Researcher: The surface this nanobody covers on its target, a bacterial DUF4926 domain-containing protein, combines a hydrophobic patch of beta strands, several acidic side chains and a charged loop. Numbering is sequential along each chain, with no antibody scheme.

The target is: MRSQVSFTLFDVVTLKVDIPEEKLLRGMQGVVIDIYETPEKAYEVEFCDDEGKTISQLALLPDQVG

The starting nanobody is: QVQLVESGGGLVQAGGSLRLSCAASGFISSIDYRAWFRRAPGKEREFVAAINLNSGRTFYTDSVKGRFTISRDHAKNTVSLQMNSLRPEDTAVYYCAAARSLLGLIINSPKVYWGQGTRVTVSA

Computed backbone of the complex, before any changes:
């Protein structure tokens, strides 16, 4: 049935790796705000701080989010 | 406190158009996003469109792309939703929302501000 996990716009995802330069830690939640297919599949994801304010928006590879 | 007031709802024939407006008042600093959600009878509230007030970047759910346009007027602190090619399934109460992030809107954070809604009915 399902052979591959993929996300759609406005899915909530969890970061699977630390990205220190963006002040992001694995386990943080974000929302998919764009999807890129070329040159390879990527998700643009928005992350927020504890106050709910956007702290980062960046492109992530599918294996970097879950 | 932020207050949001929607207007422009009504009855329209399928294929027709409506323009919704959302005026904001009160403390709006650090609110970067304005959005529209809708709730059809018997359904949960669903995301329709959002705009980032700083960049002007827009976001749409797939079912409204190409038919609905969200826009902003900085001078009047208003956000509008132009709804074209309306279908009976667009019938819903439309809610304006304001939030500090798109994530907050999607997860319905307690920090999201909501209007009271304006009803749109699209007749066959």

Modeller: All structures and binding effects here are computed, and none has been tested experimentally. The binder's Phe47, Phe59, Leu102, Leu103 and Ile106 cover the patch around target Phe10, Val12, Val31 and Ile33. Its CDR3 also meets the target loop running from Asp50 to Thr54.

Researcher: Would mutating tyrosine 33 to threonine, in CDR1, be worthwhile for binding?

Modeller: No, predicted binding declines sharply. Tyr33 hydrogen-bonds to target Glu46 and Gln57, whereas the variant has no reliable placement on the target. Threonine also carries a hydroxyl, but is probably too short to reach those partners.

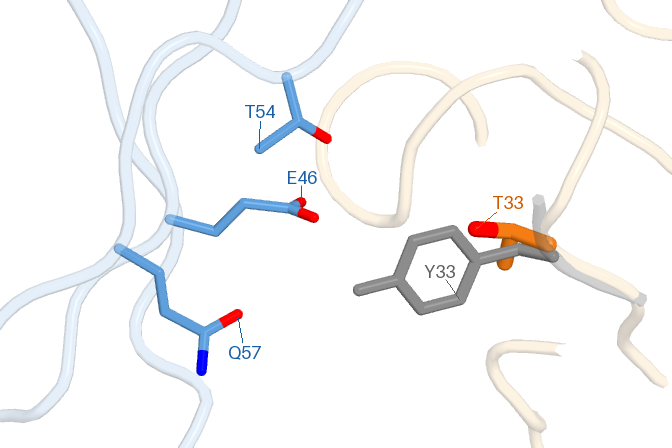
Tyrosine 33 to threonine, with the old side chain in gray, the new one in orange and target Glu46, Thr54 and Gln57 in blue. Dashes in these pictures mark polar contacts in a single prediction; the text counts only contacts that most of the models share.

Researcher: Does isoleucine 106 to leucine, in CDR3, strengthen or weaken the complex?

Modeller: It is predicted to weaken it. Ile106 rests against target Phe10 and Val31, and with leucine the arrangement becomes uncertain. The two are alike in size and hydrophobicity, which suggests that the position of the branch matters.

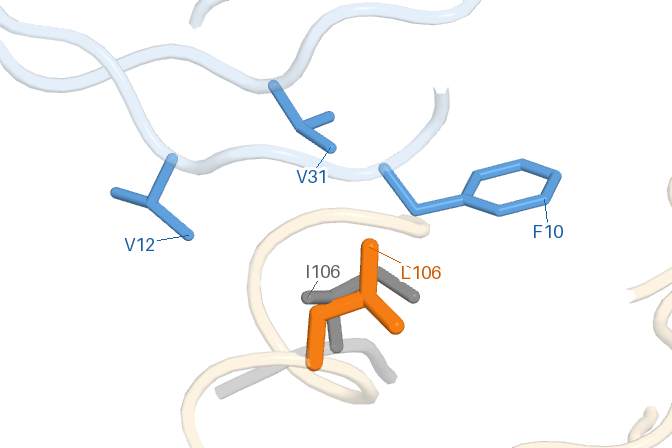
Isoleucine 106 to leucine, beside target Phe10, Val12 and Val31.

Researcher: Does the arginine 57 to serine variant, in CDR2, lose affinity?

Modeller: Yes, it is expected to. Arg57 forms salt bridges with target Asp34 and Glu44. The variant's contacts are unresolved, but a short, neutral serine cannot supply that charge pairing, which is the likely cost.

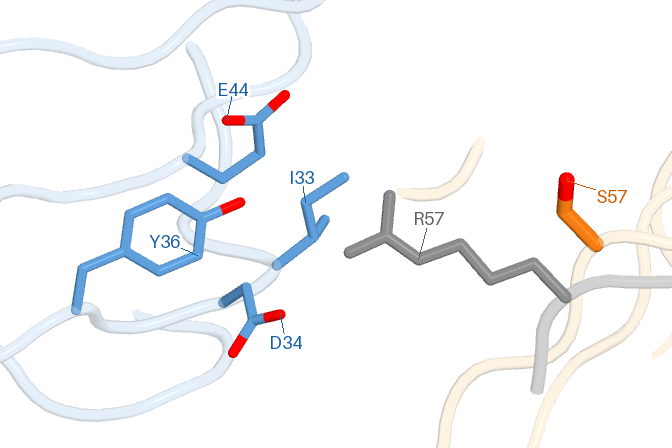
Arginine 57 to serine, with target Ile33, Asp34, Tyr36 and Glu44.

Researcher: What happens to binding with asparagine 54 to aspartate, also in CDR2?

Modeller: Predicted binding stays about level. Neither residue makes a lasting contact with the target, so the added negative charge presumably has little to act on. The starting design remains the baseline.

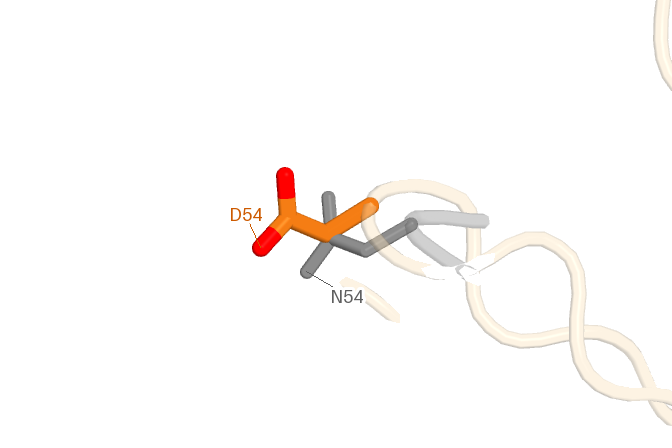
Asparagine 54 to aspartate, with no target residue near enough to be drawn.

Researcher: Would serine 101 to alanine, in CDR3, be worth keeping?

Modeller: No, modelled binding declines. Ser101 hydrogen-bonds to the backbone of target Gly52. Alanine removes just the hydroxyl, so that bond probably matters, although the variant's geometry is too uncertain to inspect.

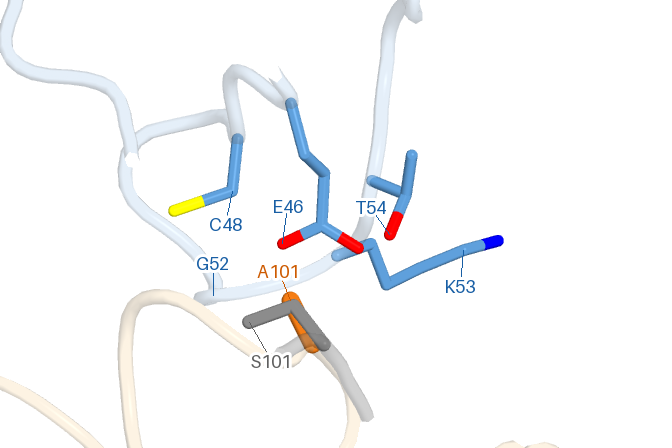
Serine 101 to alanine, near target Glu46, Cys48 and Gly52.

Researcher: Does serine 101 to tyrosine make the complex stronger or weaker?

Modeller: Much weaker, by prediction, and no dependable arrangement replaces the bond to target Gly52. Tyrosine has a hydroxyl, but at the end of a bulky ring that may not fit beside the loop.

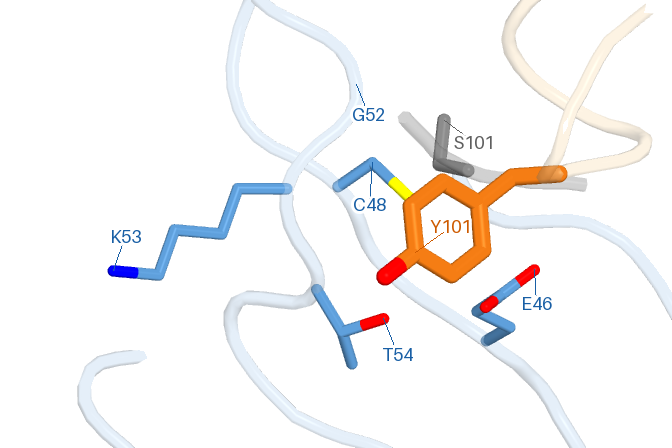
Serine 101 to tyrosine, near target Gly52, Lys53 and Thr54.

Researcher: Does arginine 100 to lysine, next door in CDR3, cost affinity?

Modeller: No, computed affinity is roughly preserved. Both residues hydrogen-bond to the backbone of target Glu51, while packing shifts from target Lys53 to Gly52. Either long, positive side chain seems to serve, and the baseline keeps arginine.

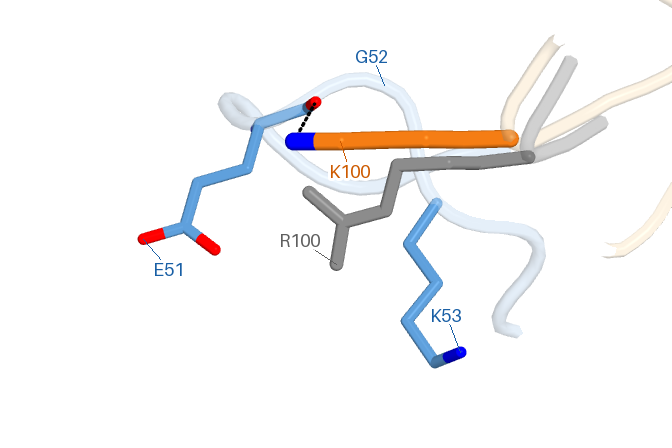
Arginine 100 to lysine, with target Glu51, Gly52 and Lys53.

Researcher: What happens to binding in the serine 101 to arginine variant?

Modeller: It is predicted to fall steeply. Where serine holds the backbone of target Gly52, arginine yields no trustworthy binding geometry. Its bulk may outweigh any attraction to nearby target Glu46.

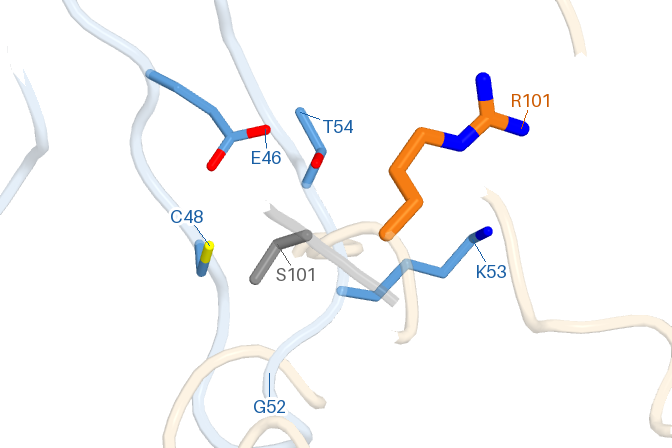
Serine 101 to arginine, laid onto the baseline's pose, with target Glu46, Cys48 and Gly52.

Researcher: If serine 101 to asparagine were adopted, would binding benefit?

Modeller: No, a large decline is predicted, again without a clear placement. Asparagine is polar and only modestly larger, so the bond to target Gly52 appears to need serine's small size as well as its hydroxyl.

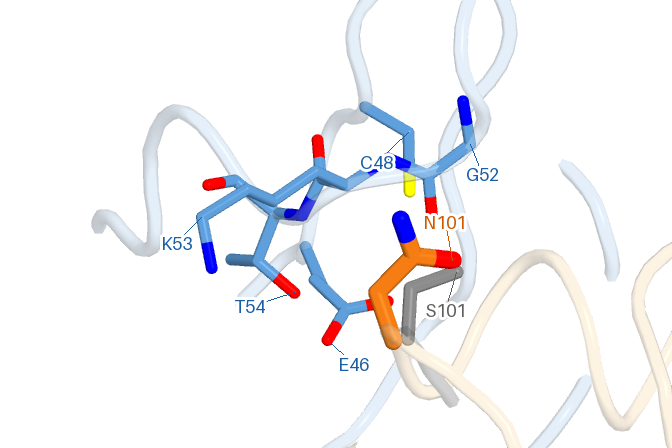
Serine 101 to asparagine, laid onto the baseline's pose, with target Gly52, Lys53 and Thr54.

Researcher: Does arginine 57 to lysine strengthen or weaken the complex?

Modeller: It weakens the modelled complex, and whether the salt bridges to target Asp34 and Glu44 survive is unclear. Since both serine and lysine fall short, the site may need arginine's reach and broad guanidinium group in addition to positive charge.

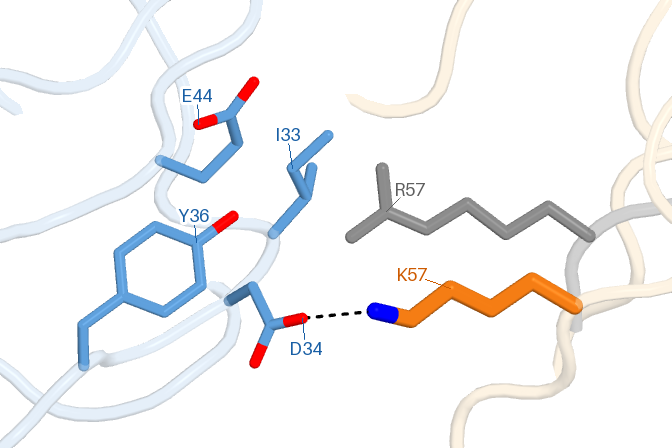
Arginine 57 to lysine, with target Asp34 and Glu44.

Researcher: Does the tyrosine 33 to arginine variant lose affinity?

Modeller: No, it gains predicted affinity and becomes the baseline. Tyrosine's hydrogen bonds to target Glu46 and Gln57 give way to a salt bridge with Glu46 and a hydrogen bond to Thr54. Pairing that acidic residue with a positive charge plausibly explains the gain.

CDR3 contacts shift too. Binder Arg100, Leu102 and Pro110 gain packing against target Gly52, Val31 and Glu51, respectively. Meanwhile, target Glu51 loses its backbone hydrogen bonds with binder Arg100 and Lys111, and its salt bridge with Lys111.

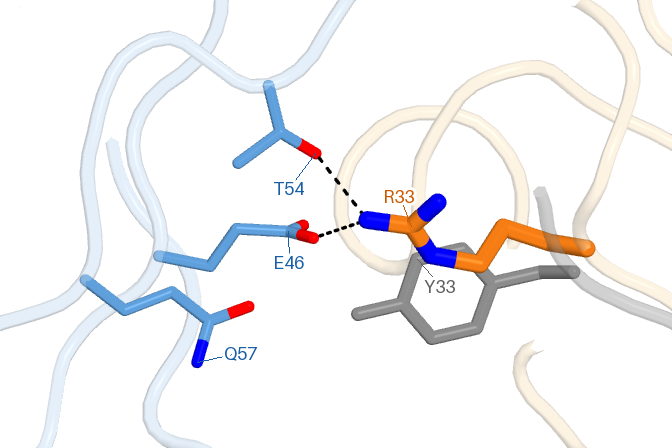
Tyrosine 33 to arginine, with target Glu46, Thr54 and Gln57.

Researcher: On that baseline, what happens with lysine 111 to leucine, in CDR3?

Modeller: Binding is expected to go down. Lys111 has no stable target contact at this point. Leucine settles against target Glu51, but binder Pro110 loses its packing with Glu51 and Gly52, and Arg100 loses its packing with Gly52. Those losses may outweigh the new contact, and lysine stays.

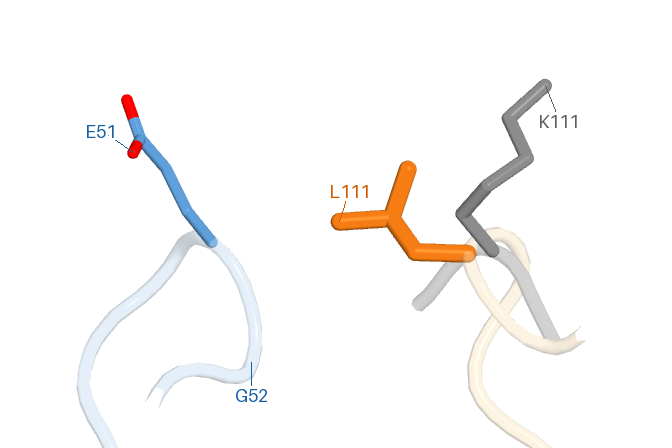
Lysine 111 to leucine, beside target Glu51 and Gly52.

Researcher: Does glycine 104 to valine, also in CDR3, strengthen or weaken the complex?

Modeller: It is predicted to strengthen it, so Val104 joins Arg33 in the baseline. Glycine makes no consistent contact, whereas valine lies against target Gly52, whose lack of a side chain may let it approach closely. Binder Lys111 now leans on target Glu51, while Pro110 leaves Glu51 and Gly52, and Leu102 loses contact with target Val31.

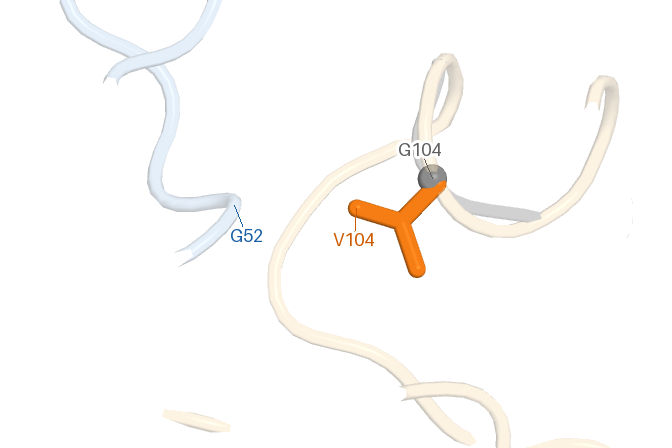
Glycine 104 to valine, beside target Gly52.

Researcher: With Val104 present, does lysine 111 to leucine lose affinity?

Modeller: No, computed affinity rises, and Leu111 enters the baseline. Like the lysine it replaces, it packs against target Glu51, presumably along the nonpolar part of that residue, and binder Ile107 gains contact with target Val12. The two leucine variants differ only at position 104, so the mutation's effect depends on that residue. Perhaps, with the Pro110 contacts already gone, leucine has less to disrupt.

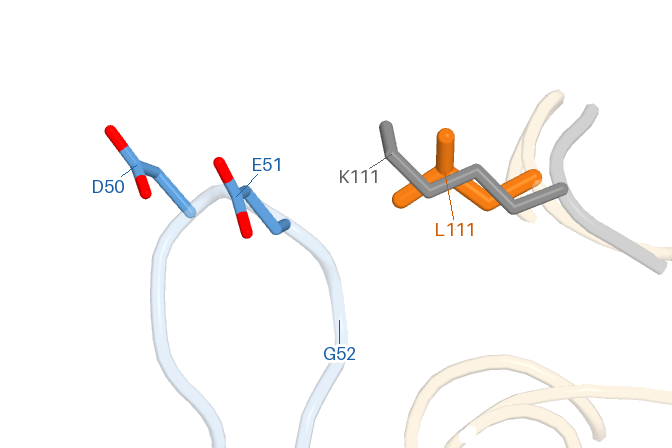
Lysine 111 to leucine, with target Asp50, Glu51 and Gly52.

Researcher: Would isoleucine 106 to threonine be worth adopting?

Modeller: No, predicted binding drops greatly. Threonine keeps the contact with target Val31 but loses Phe10. Binder Arg57 also loses its salt bridge to target Glu44, though Leu102 gains packing against target Glu46. Threonine branches as isoleucine does, but is probably too small and polar for this patch.

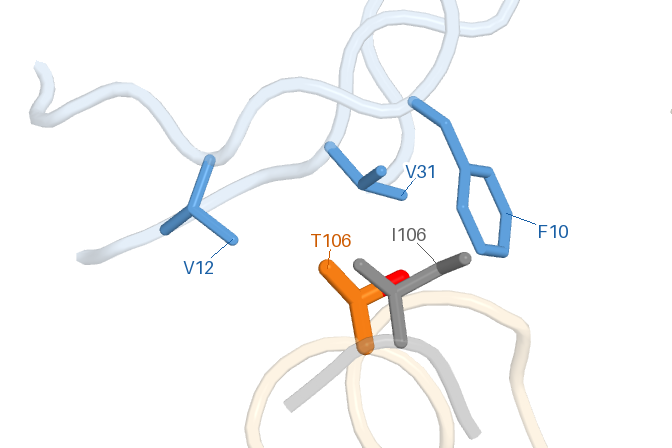
Isoleucine 106 to threonine, beside target Phe10, Val12 and Val31.

Researcher: Does leucine 111 to glutamine tighten or loosen binding?

Modeller: It is expected to loosen it. Leucine's packing against target Glu51 becomes a faint brush with Asp50, Glu51 and Gly52, and binder Ile107 leaves target Val12. The polar amide may prefer water to this surface.

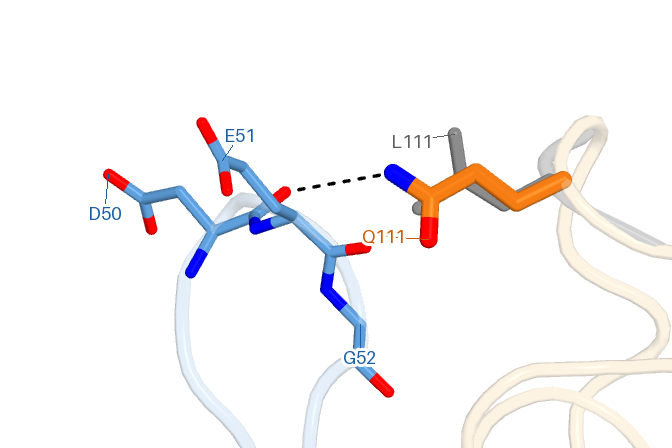
Leucine 111 to glutamine, with target Asp50, Glu51 and Gly52.

Researcher: Does arginine 100 to lysine lose affinity on the current baseline?

Modeller: No, modelled affinity is about the same. Both residues lie against target Gly52 and Lys53. Binder Ser101 gains contact with target Thr54, while Ile107 and Leu111 lose theirs with target Val12 and Glu51. The contacts alone don't explain why this evens out. Arginine stays.

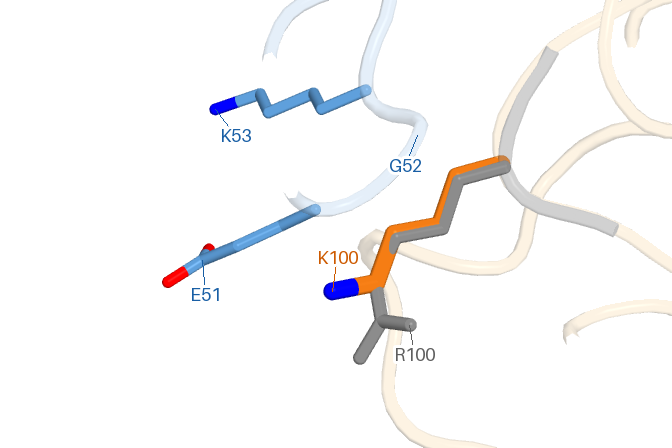
Arginine 100 to lysine, beside target Glu51, Gly52 and Lys53.

Researcher: What happens to binding with isoleucine 106 to leucine on this baseline?

Modeller: It is predicted to fall sharply. Leucine touches target Phe10 and Val31 just as isoleucine does, and binder Arg100 even gains a hydrogen bond to the backbone of target Glu51. These contacts don't account for the loss, though a poorer shape match would fit the leucine results on both baselines.

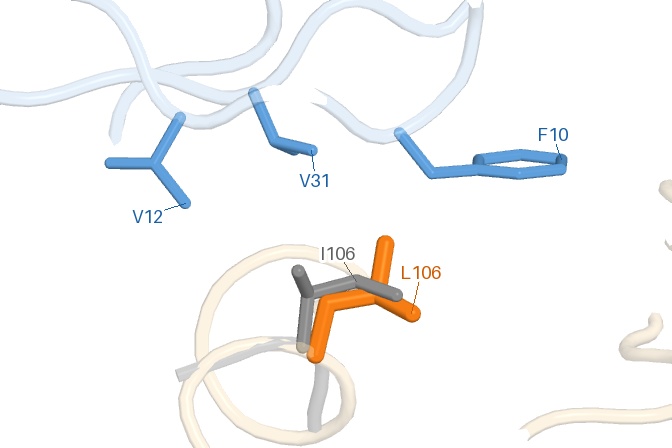
Isoleucine 106 to leucine, with target Phe10, Val12 and Val31.

Researcher: Which design comes out best overall?

Modeller: The one combining tyrosine 33 to arginine, glycine 104 to valine and lysine 111 to leucine. It is predicted to bind far better than the starting design, and its interface is modelled with confidence.

Its sequence is: QVQLVESGGGLVQAGGSLRLSCAASGFISSIDRRAWFRRAPGKEREFVAAINLNSGRTFYTDSVKGRFTISRDHAKNTVSLQMNSLRPEDTAVYYCAAARSLLVLIINSPLVYWGQGTRVTVSA

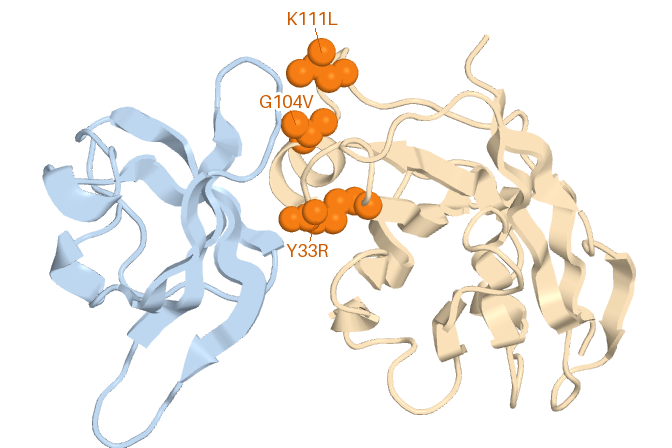
The whole final complex, with the target in pale blue, the binder in pale orange and the mutated side chains Arg33, Val104 and Leu111 as orange spheres.

Researcher: What does this target want from a binder?

Modeller: The predictions favor hydrophobic cover over the strands around target Phe10, Val12, Val31 and Ile33. Binder Phe47, Phe59, Leu102, Leu103 and Ile107 supply much of it, with the backbones of both leucines hydrogen-bonding to target Glu46, although no variant tests these positions. At binder position 106 the preference is for isoleucine over either leucine or threonine.

They also favor arginine facing the acidic strand residues, with binder Arg33 at target Glu46 and binder Arg57 at target Asp34 and Glu44. Along the target loop, the binder does best with a small hydroxyl-bearing serine at 101, valine at 104 and, provided that valine is present, leucine at 111. Position 100 accepts arginine or lysine, and position 54 asparagine or aspartate.

The predictions argue against threonine at 33, serine or lysine at 57, glutamine at 111, and either removing the hydroxyl or adding bulk at 101.